# Fitting a nanobody to an anti-sigma factor antagonist

This site on an anti-sigma factor antagonist from Flammeovirgaceae poses a mixed chemical problem. Acidic side chains lie near hydrophobic ones and exposed backbone, so a binder has to cover greasy surface while finding partners for the polar groups it takes out of water.

Target sequence: MSKVEVIQCDEGEFHVIKINGEVDAASSLEIDEVLEQVSKLFRNILVDCTGLTYISSAGIGVFTSRIDEWEEKGTSLVFFGMASNVETVFRILGLDQLLSIVTTIDEAKDLINGLQENS

Starting nanobody sequence: QVQLVESGGGLVQAGDSLRVSCAGSGFIFSFRGMGWFRQAPGKEREFVASITRSGTPYYADSVRGRFTISRDNAESMMYLQMNSLKPEDTAVYYCAALVPGVPRGYDNPGAEYWGQGTQVTVSS

Co-folded model of the target and the binder:
């Protein structure tokens, strides 16, 4: 059985990618394939991490390798719902500074629409 | 802790040039798009210029051709060279670190962190 399950759905203007399970170098290939298809949609992307239990640096790489392309296309990318162990991997690599990570889907939508949380 | 510190503001006469600078610390500077915004008294903060991680600049129409944005990733610095200044350019100028991965539009990029601002006053 695959360590990862990827579910896609649309929520209005946003394309949501939900990732359940573990993303390592091998299972990241399934994510990479999805992201290649999603790049053709020219839609803002929300990554639902509420079911994501583990991610390796190689797994994060399938996202970071596309940042320049998506920036050029005007495509936004926001992650939400990360467990602390997963978020720690991003932070150790400094990638929380390259990618936007928030808590809820509403926060992710607000960030893209310019309704940033003031605290 | 992220800090953005602007400097180089001052009082100049119309037609003069002025260069403002922004020093960034507490984050990986080369990972961030950066921007300049300004706010005149009684007005909303408005976009002036932004620059991508790789150095591609964008300008508001009101400053295009007169202002030049640049960055030095090795020194964690961003600059705004302001030429042919007009009284209408009088404002507090703010440095901003832009929200990563959220390119809302070149004339209205989202900002996550803000500096304290530096006053630029252009007398007629």
């Amino acid at each position: 059985m695959s360590k990862v399950e990827v579910i896609q759905c649309d929520e209005g203007e946003f394309h949501v990618i939900k990732i359940n399970g573990e993303v390592d170098a091998a299972s990241s290939l399934e994510i990479d394939e999805v992201l290649e298809q999603v790049s053709k949609l020219f839609r803002n992307i929300l990554v639902d991490c509420t079911g994501l239990t583990y991610i390796s640096s190689a797994g994060i790489g399938v996202f970071t390798s596309r940042i320049d392309e998506w920036e050029e296309k005007g495509t936004s990318l926001v992650f939400f719902g990360m467990a602390s162990n997963v978020e720690t991997v991003f932070r150790i690599l400094g990638l929380d500074q390259l990618l936007s990570i928030v808590t809820t889907i509403d926060e992710a939508k607000d960030l893209i629409n310019g309704l940033q949380e003031n605290s | 802790q992220v800090q953005l510190v602007e400097s180089g503001g001052g009082l100049v006469q119309a037609g003069d040039s002025l260069r403002v600078s922004c020093a960034g610390s507490g984050f990986i500077f080369s990972f961030r798009g950066m921007g300049w915004f300004r706010q005149a008294p009684g007005k909303e903060r408005e976009f002036v210029a932004s620059i991508t991680r790789s150095g591609t600049p964008y300008y508001a129409d009101s400053v295009r051709g007169r202002f030049t944005i640049s960055r030095d990733n090795a020194e964690s610095m961003m600059y705004l060279q302001m030429n042919s200044l007009k009284p209408e350019d009088t404002a507090v100028y703010y440095c901003a670190a832009l929200v990563p991965g959220v390119p809302r539009g070149y004339d209205n990029p989202g900002a996550e962190y803000w500096g304290q601002g530096t006053q630029v006053t252009v007398s007629s």

All structures were predicted, and each edit's effect was inferred from the modelled interface rather than measured. Numbering is sequential along each chain and follows no antibody scheme. Each variant was built on and compared with the reference, the best design up to that point.

In the starting model, the nanobody's binding loops divided the site. I28, F31 and R32 of CDR1 gathered around target Q97, and R53 of CDR2 formed salt bridges with target D68 and E71. CDR3 reached from target Q97–S100 across the S76 strand to the helix bearing L111 and I112.

## The target's strand and acidic helix

The first variant changed V to Y at position 102 in CDR3, and predicted affinity was lower. Valine had nestled against target S76, L111 and I112, whereas tyrosine made only a hydrogen bond from its backbone to S76. Binder G101 also switched its backbone pairing from target L77 to L98. The ring was probably too bulky for valine's place, and the edit was dropped.

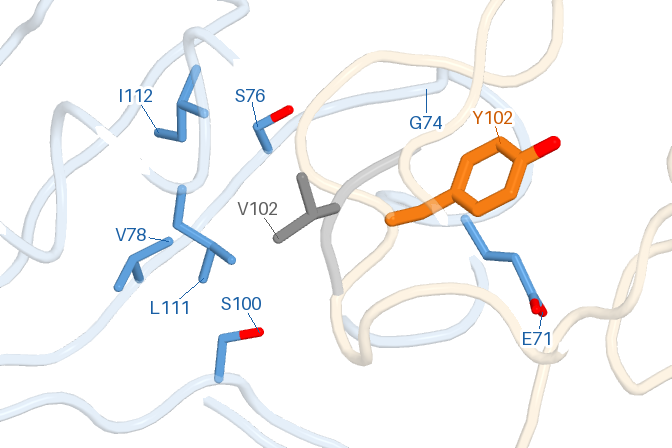
V to Y at position 102 near target S76, L111 and I112, with the old side chain gray, the new one orange and target residues blue. Here and below, any dashes link polar atoms that lie close in one sampled model; some don't hold up in repeat predictions, and the text doesn't count them.

Changing R to L at position 53 in CDR2, with R to E at position 104 and G to A at position 110 in CDR3, was predicted to weaken binding greatly. In the reference, R53 had paired with target D68 and E71, R104 had rested on target I112 and G114, and G110 had grazed target Q116. The variant could not be placed reliably. Removing positive charge opposite an acidic helix was a plausible cause, though no edit was tested alone.

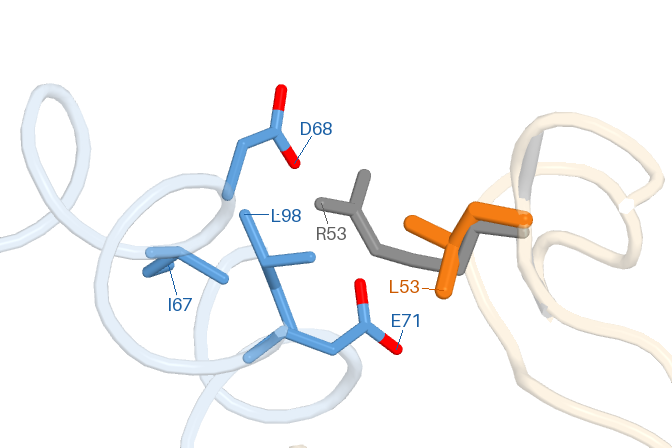
R to L at position 53, laid onto the earlier pose beside target I67, D68, E71 and L98.

The pairing of Y to R at position 58 in CDR2 with D to S at position 107 in CDR3 was predicted to be beneficial. Neither old residue had held a steady contact, nor did the new serine. R58, however, hydrogen-bonded to the backbone of target E72, which binder T56 now engaged too, while binder R53 lost its salt bridge to target E71. Each edit made the nanobody more positive, which may have suited this acidic surface. Both were carried forward.

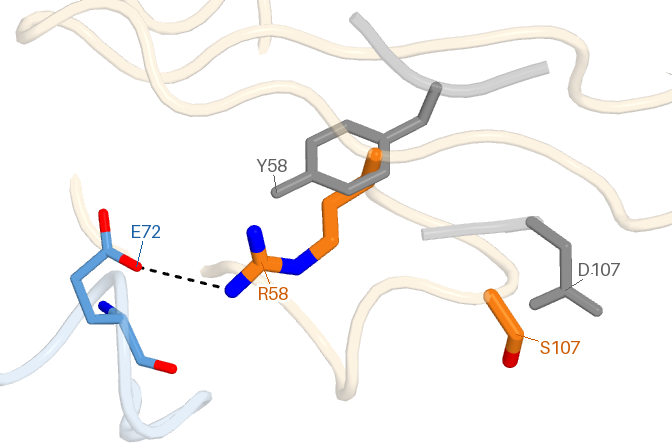
Y to R at position 58 and D to S at position 107, shown with target E72.

## The rim of the interface

With A to P at position 111 in CDR3, predicted binding was weaker. Neither residue touched the target consistently, and binder R53 actually regained its salt bridge to target E71. The contacts did not explain the result, and the reference stayed as it was.

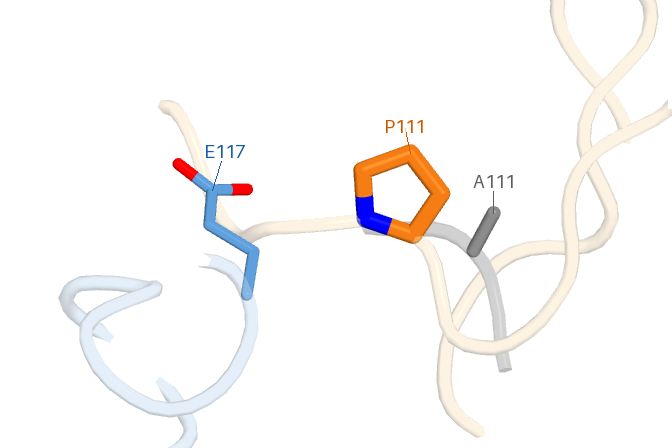
A to P at position 111, shown with target E117.

Another variant combined I to Y at position 28 in CDR1 with R to Y at position 58, and was predicted to be deleterious. Y28 reproduced isoleucine's packing and backbone hydrogen bond with target Q97, while Y58 gave up the bond to target E72. This suggested that the arginine mattered, although a cost from the larger residue at 28 could not be excluded. Neither edit was kept.

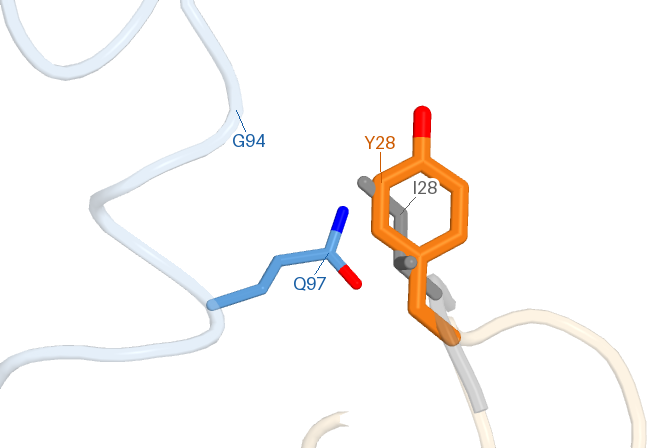
I to Y at position 28 beside target G94 and Q97.

For G to A at position 33 in CDR1 together with G to R at position 110, predicted affinity was higher. The glycines had lacked steady contacts; A33 now brushed target E71, and R110 lightly met target G114 and L115. Binder V99 and V102 also gained packing against L115. Replacing glycine restricts a backbone, so the benefit may have come from better-positioned loops. This variant became the reference.

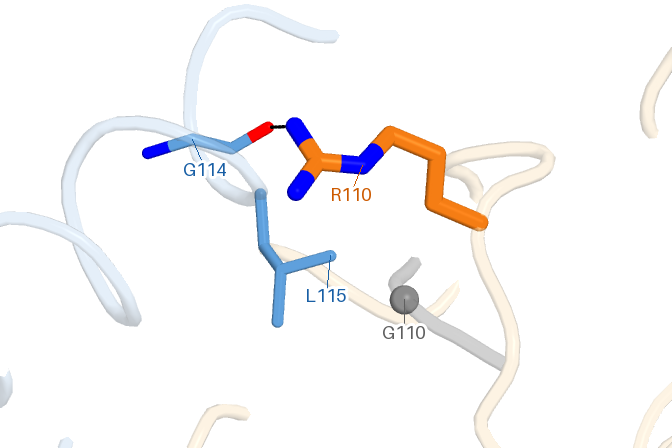
G to R at position 110 near target G114 and L115, with the old binder laid onto the new pose.

## CDR3 and the hydrophobic patches

Three CDR3 edits, V to P at position 99, Y to R at position 106 and A to P at position 111, were together predicted to strengthen binding. The pose shifted. Y106 had engaged target E71, whereas R106 lay along target F42, R43 and N44 and hydrogen-bonded to the backbone of F42, K73 and G74. P99 kept valine's contact with target L111 but left L115, which binder P111 and framework residue F37 now covered.

All three edits were carried forward. Proline at 111 had been unfavorable alone, so either its effect depended on its surroundings or the other edits outweighed it.

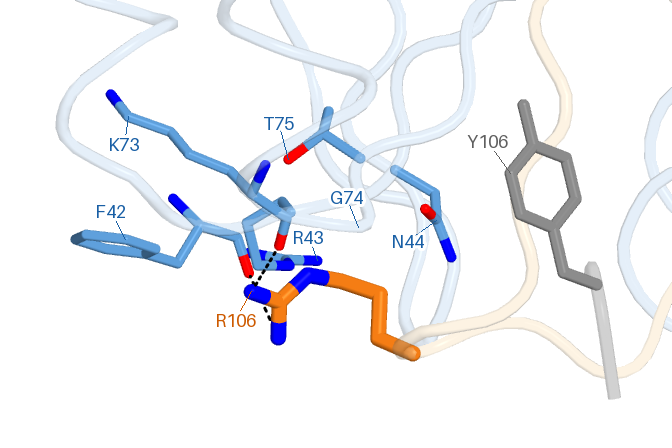
Y to R at position 106 near target F42–N44 and K73–T75, with the old binder laid onto the new pose.

After F to I at position 31 and A to L at position 33 in CDR1, plus P to S at position 100 in CDR3, predicted binding was far weaker. F31 and P100 had both covered target Q97 and L98, while A33 had only skimmed target E71. No dependable pose emerged for the variant. Loss of the rings around L98 was a reasonable suspect, but crowding by the new leucine was also possible. The edits were discarded.

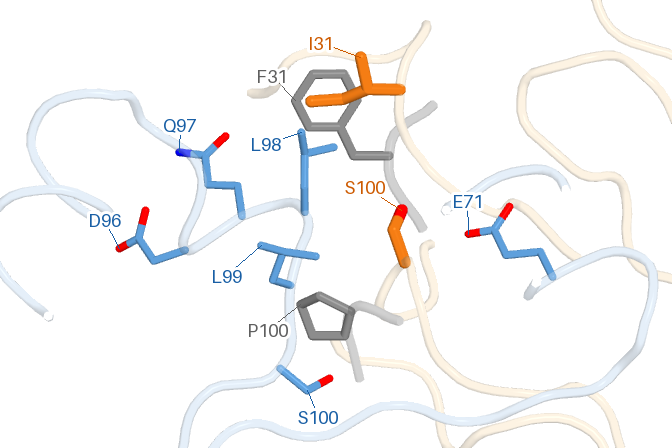
P to S at position 100 and F to I at position 31, with target E71 and D96–S100.

The combination of I to L at position 28 and S to D at position 107 was predicted to be strongly deleterious. Leucine still leaned on target Q97. In the reference, S107 had by now acquired hydrogen bonds to target N44 and S76 and packing against I112; aspartate kept none of these. Binder contacts with target E72 and L115 also thinned. A carboxylate is costly to remove from water, which may have made it a poor substitute here. The reference was retained.

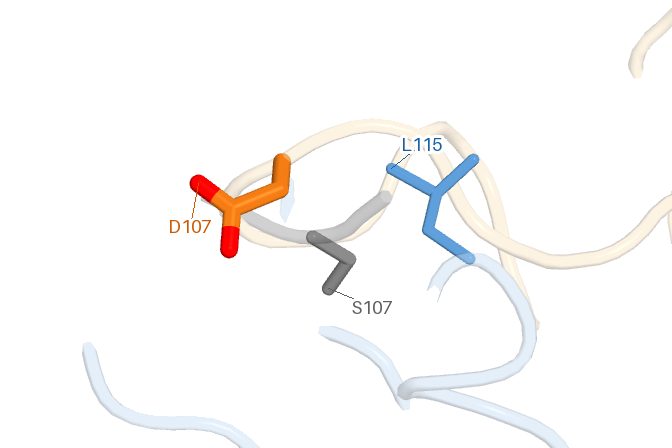
S to D at position 107 with target L115, the old binder laid onto the new pose.

On its own, P to M at position 100 gave a much lower predicted affinity. Proline had sat against target Q97, L98 and L99 while its backbone paired with target S100. With methionine, the binder's placement became uncertain, and the edit was rejected. Hydrophobicity alone appeared unable to replace proline's compact shape and constrained backbone.

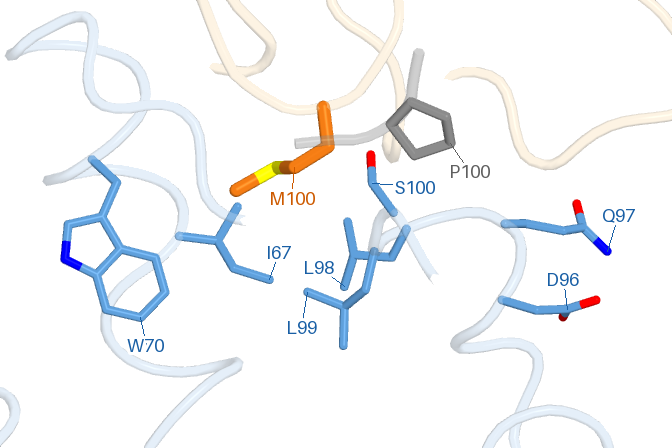
P to M at position 100 among target I67, W70 and D96–S100.

Editing F to M at position 31 and S to R at position 107 was predicted to weaken binding sharply. Methionine held on to target L98 but lost Q97. R107 traded serine's contacts for a salt bridge to target E13 and a hydrogen bond to target N113, while its binder neighbors R106 and N108 lost contacts. The new salt bridge apparently could not offset the losses, and neither edit was adopted.

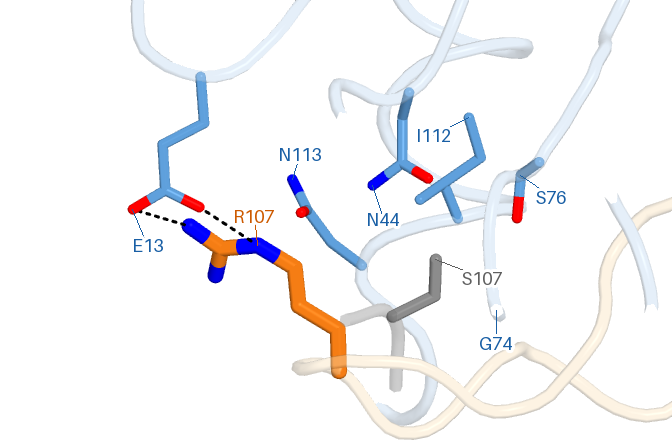
S to R at position 107 near target E13, N44, S76, I112 and N113.

## The strand region and the C-terminal tail

The edit P to V at position 103 in CDR3 was predicted to be beneficial. Like proline, valine lay against target E71, G74 and T75, but it replaced packing on target S76 with a hydrogen bond from its backbone. Further along, binder S107 bonded to the backbone of target I112, and binder P109 settled against that residue, although binder R58 lost its bond to target E72. Valine has the backbone NH that proline lacks and allows more freedom, either of which may have helped the loop fit. It joined the reference.

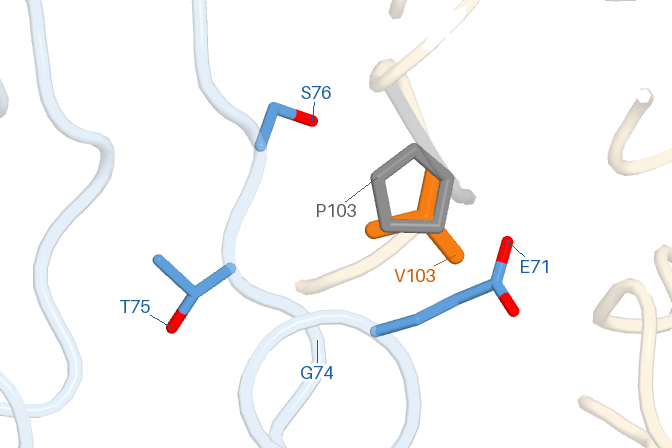
P to V at position 103 beside target E71, G74, T75 and S76.

With T to S at position 52 in CDR2, and S to N at position 107 and N to T at position 108 in CDR3, predicted affinity was far lower. S52 stayed against target E71 but lost threonine's hydrogen bond to E72. N107 left target I112 and bonded to E13 and N113. T108 retained target L115 but lost asparagine's contacts with N113, G114 and E117. These conservative-looking edits seemed to loosen the hold on both helix and tail, and were dropped.

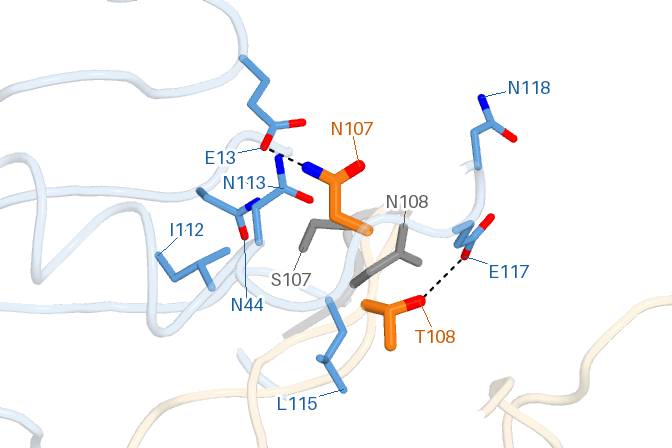
N to T at position 108 and S to N at position 107, with target E13, I112, N113, L115 and E117.

Substituting P to N at position 100 was predicted to be highly deleterious. Asparagine preserved proline's contacts and even added a hydrogen bond to the backbone of target D96. The losses lay elsewhere, between binder F37, R104 and N108 and target L115 and E117. Considered alongside serine and methionine at this position, the result suggested that proline helped shape the whole loop. P100 stayed.

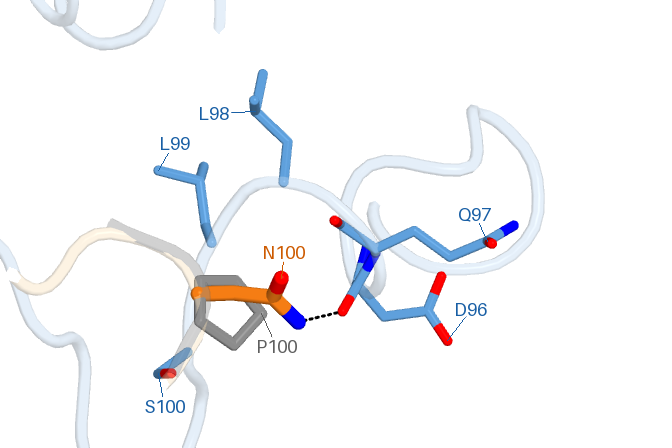
P to N at position 100 beside target D96–S100.

For R to Y at position 104 with P to M at position 109, both in CDR3, predicted binding was much weaker. Tyrosine forfeited arginine's salt bridge to target E117 and found no steady partner. Methionine touched target I112 as proline had, but binder S107 let go of that residue and binder F37 left target L115. Lost charge, lost rigidity or both could have been responsible, and neither edit was kept.

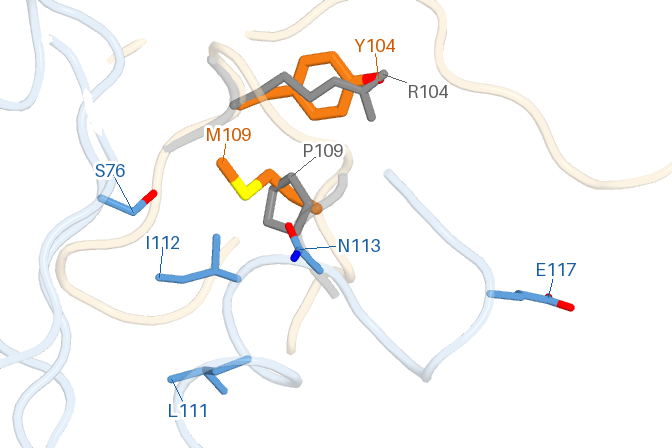
P to M at position 109 and R to Y at position 104, with target S76, L111, I112, N113 and E117.

## The whole interface

The best design was the reference established by P to V at position 103, with far higher predicted affinity than the start. It also carried A33, R58, P99, R106, S107, R110 and P111, and its interface was modelled with confidence.

Final sequence: QVQLVESGGGLVQAGDSLRVSCAGSGFIFSFRAMGWFRQAPGKEREFVASITRSGTPRYADSVRGRFTISRDNAESMMYLQMNSLKPEDTAVYYCAALPPGVVRGRSNPRPEYWGQGTQVTVSS

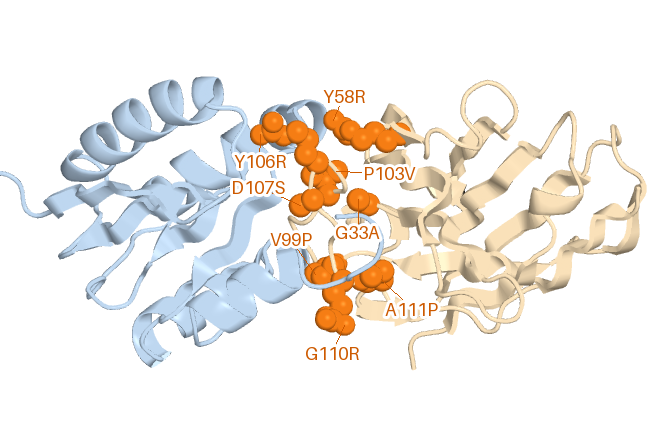
The final complex, with the target pale blue, the binder pale orange and side chains that differ from the start as orange spheres.

Against this target, the predictions favored a CDR3 that paired backbone with backbone, through binder P100, G101, N108 and R110. Single edits gave the clearest preferences: proline at 100, valine over tyrosine at 102, and valine over proline at 103.

Combined edits and contacts supported the rest less directly. The predictions favored binder arginines opposite target acids: R53 at D68 and E71, R104 at E117, and R110 at D110. They also favored hydrophobic rings on the target's leucines and isoleucine: F31 on L98, P99 on L111, P109 on I112, and F37 and P111 on L115. A small, neutral serine suited position 107. Binder R58 and R106 arrived in favorable variants but were not among the final steady contacts.

The changes to avoid, by these predictions, were replacing P100, adding bulk at 102, putting larger or charged residues at 107, and removing the arginines that faced the target's acids. A new hydrogen bond or salt bridge was no assurance of stronger predicted binding when the rest of CDR3 lost its fit.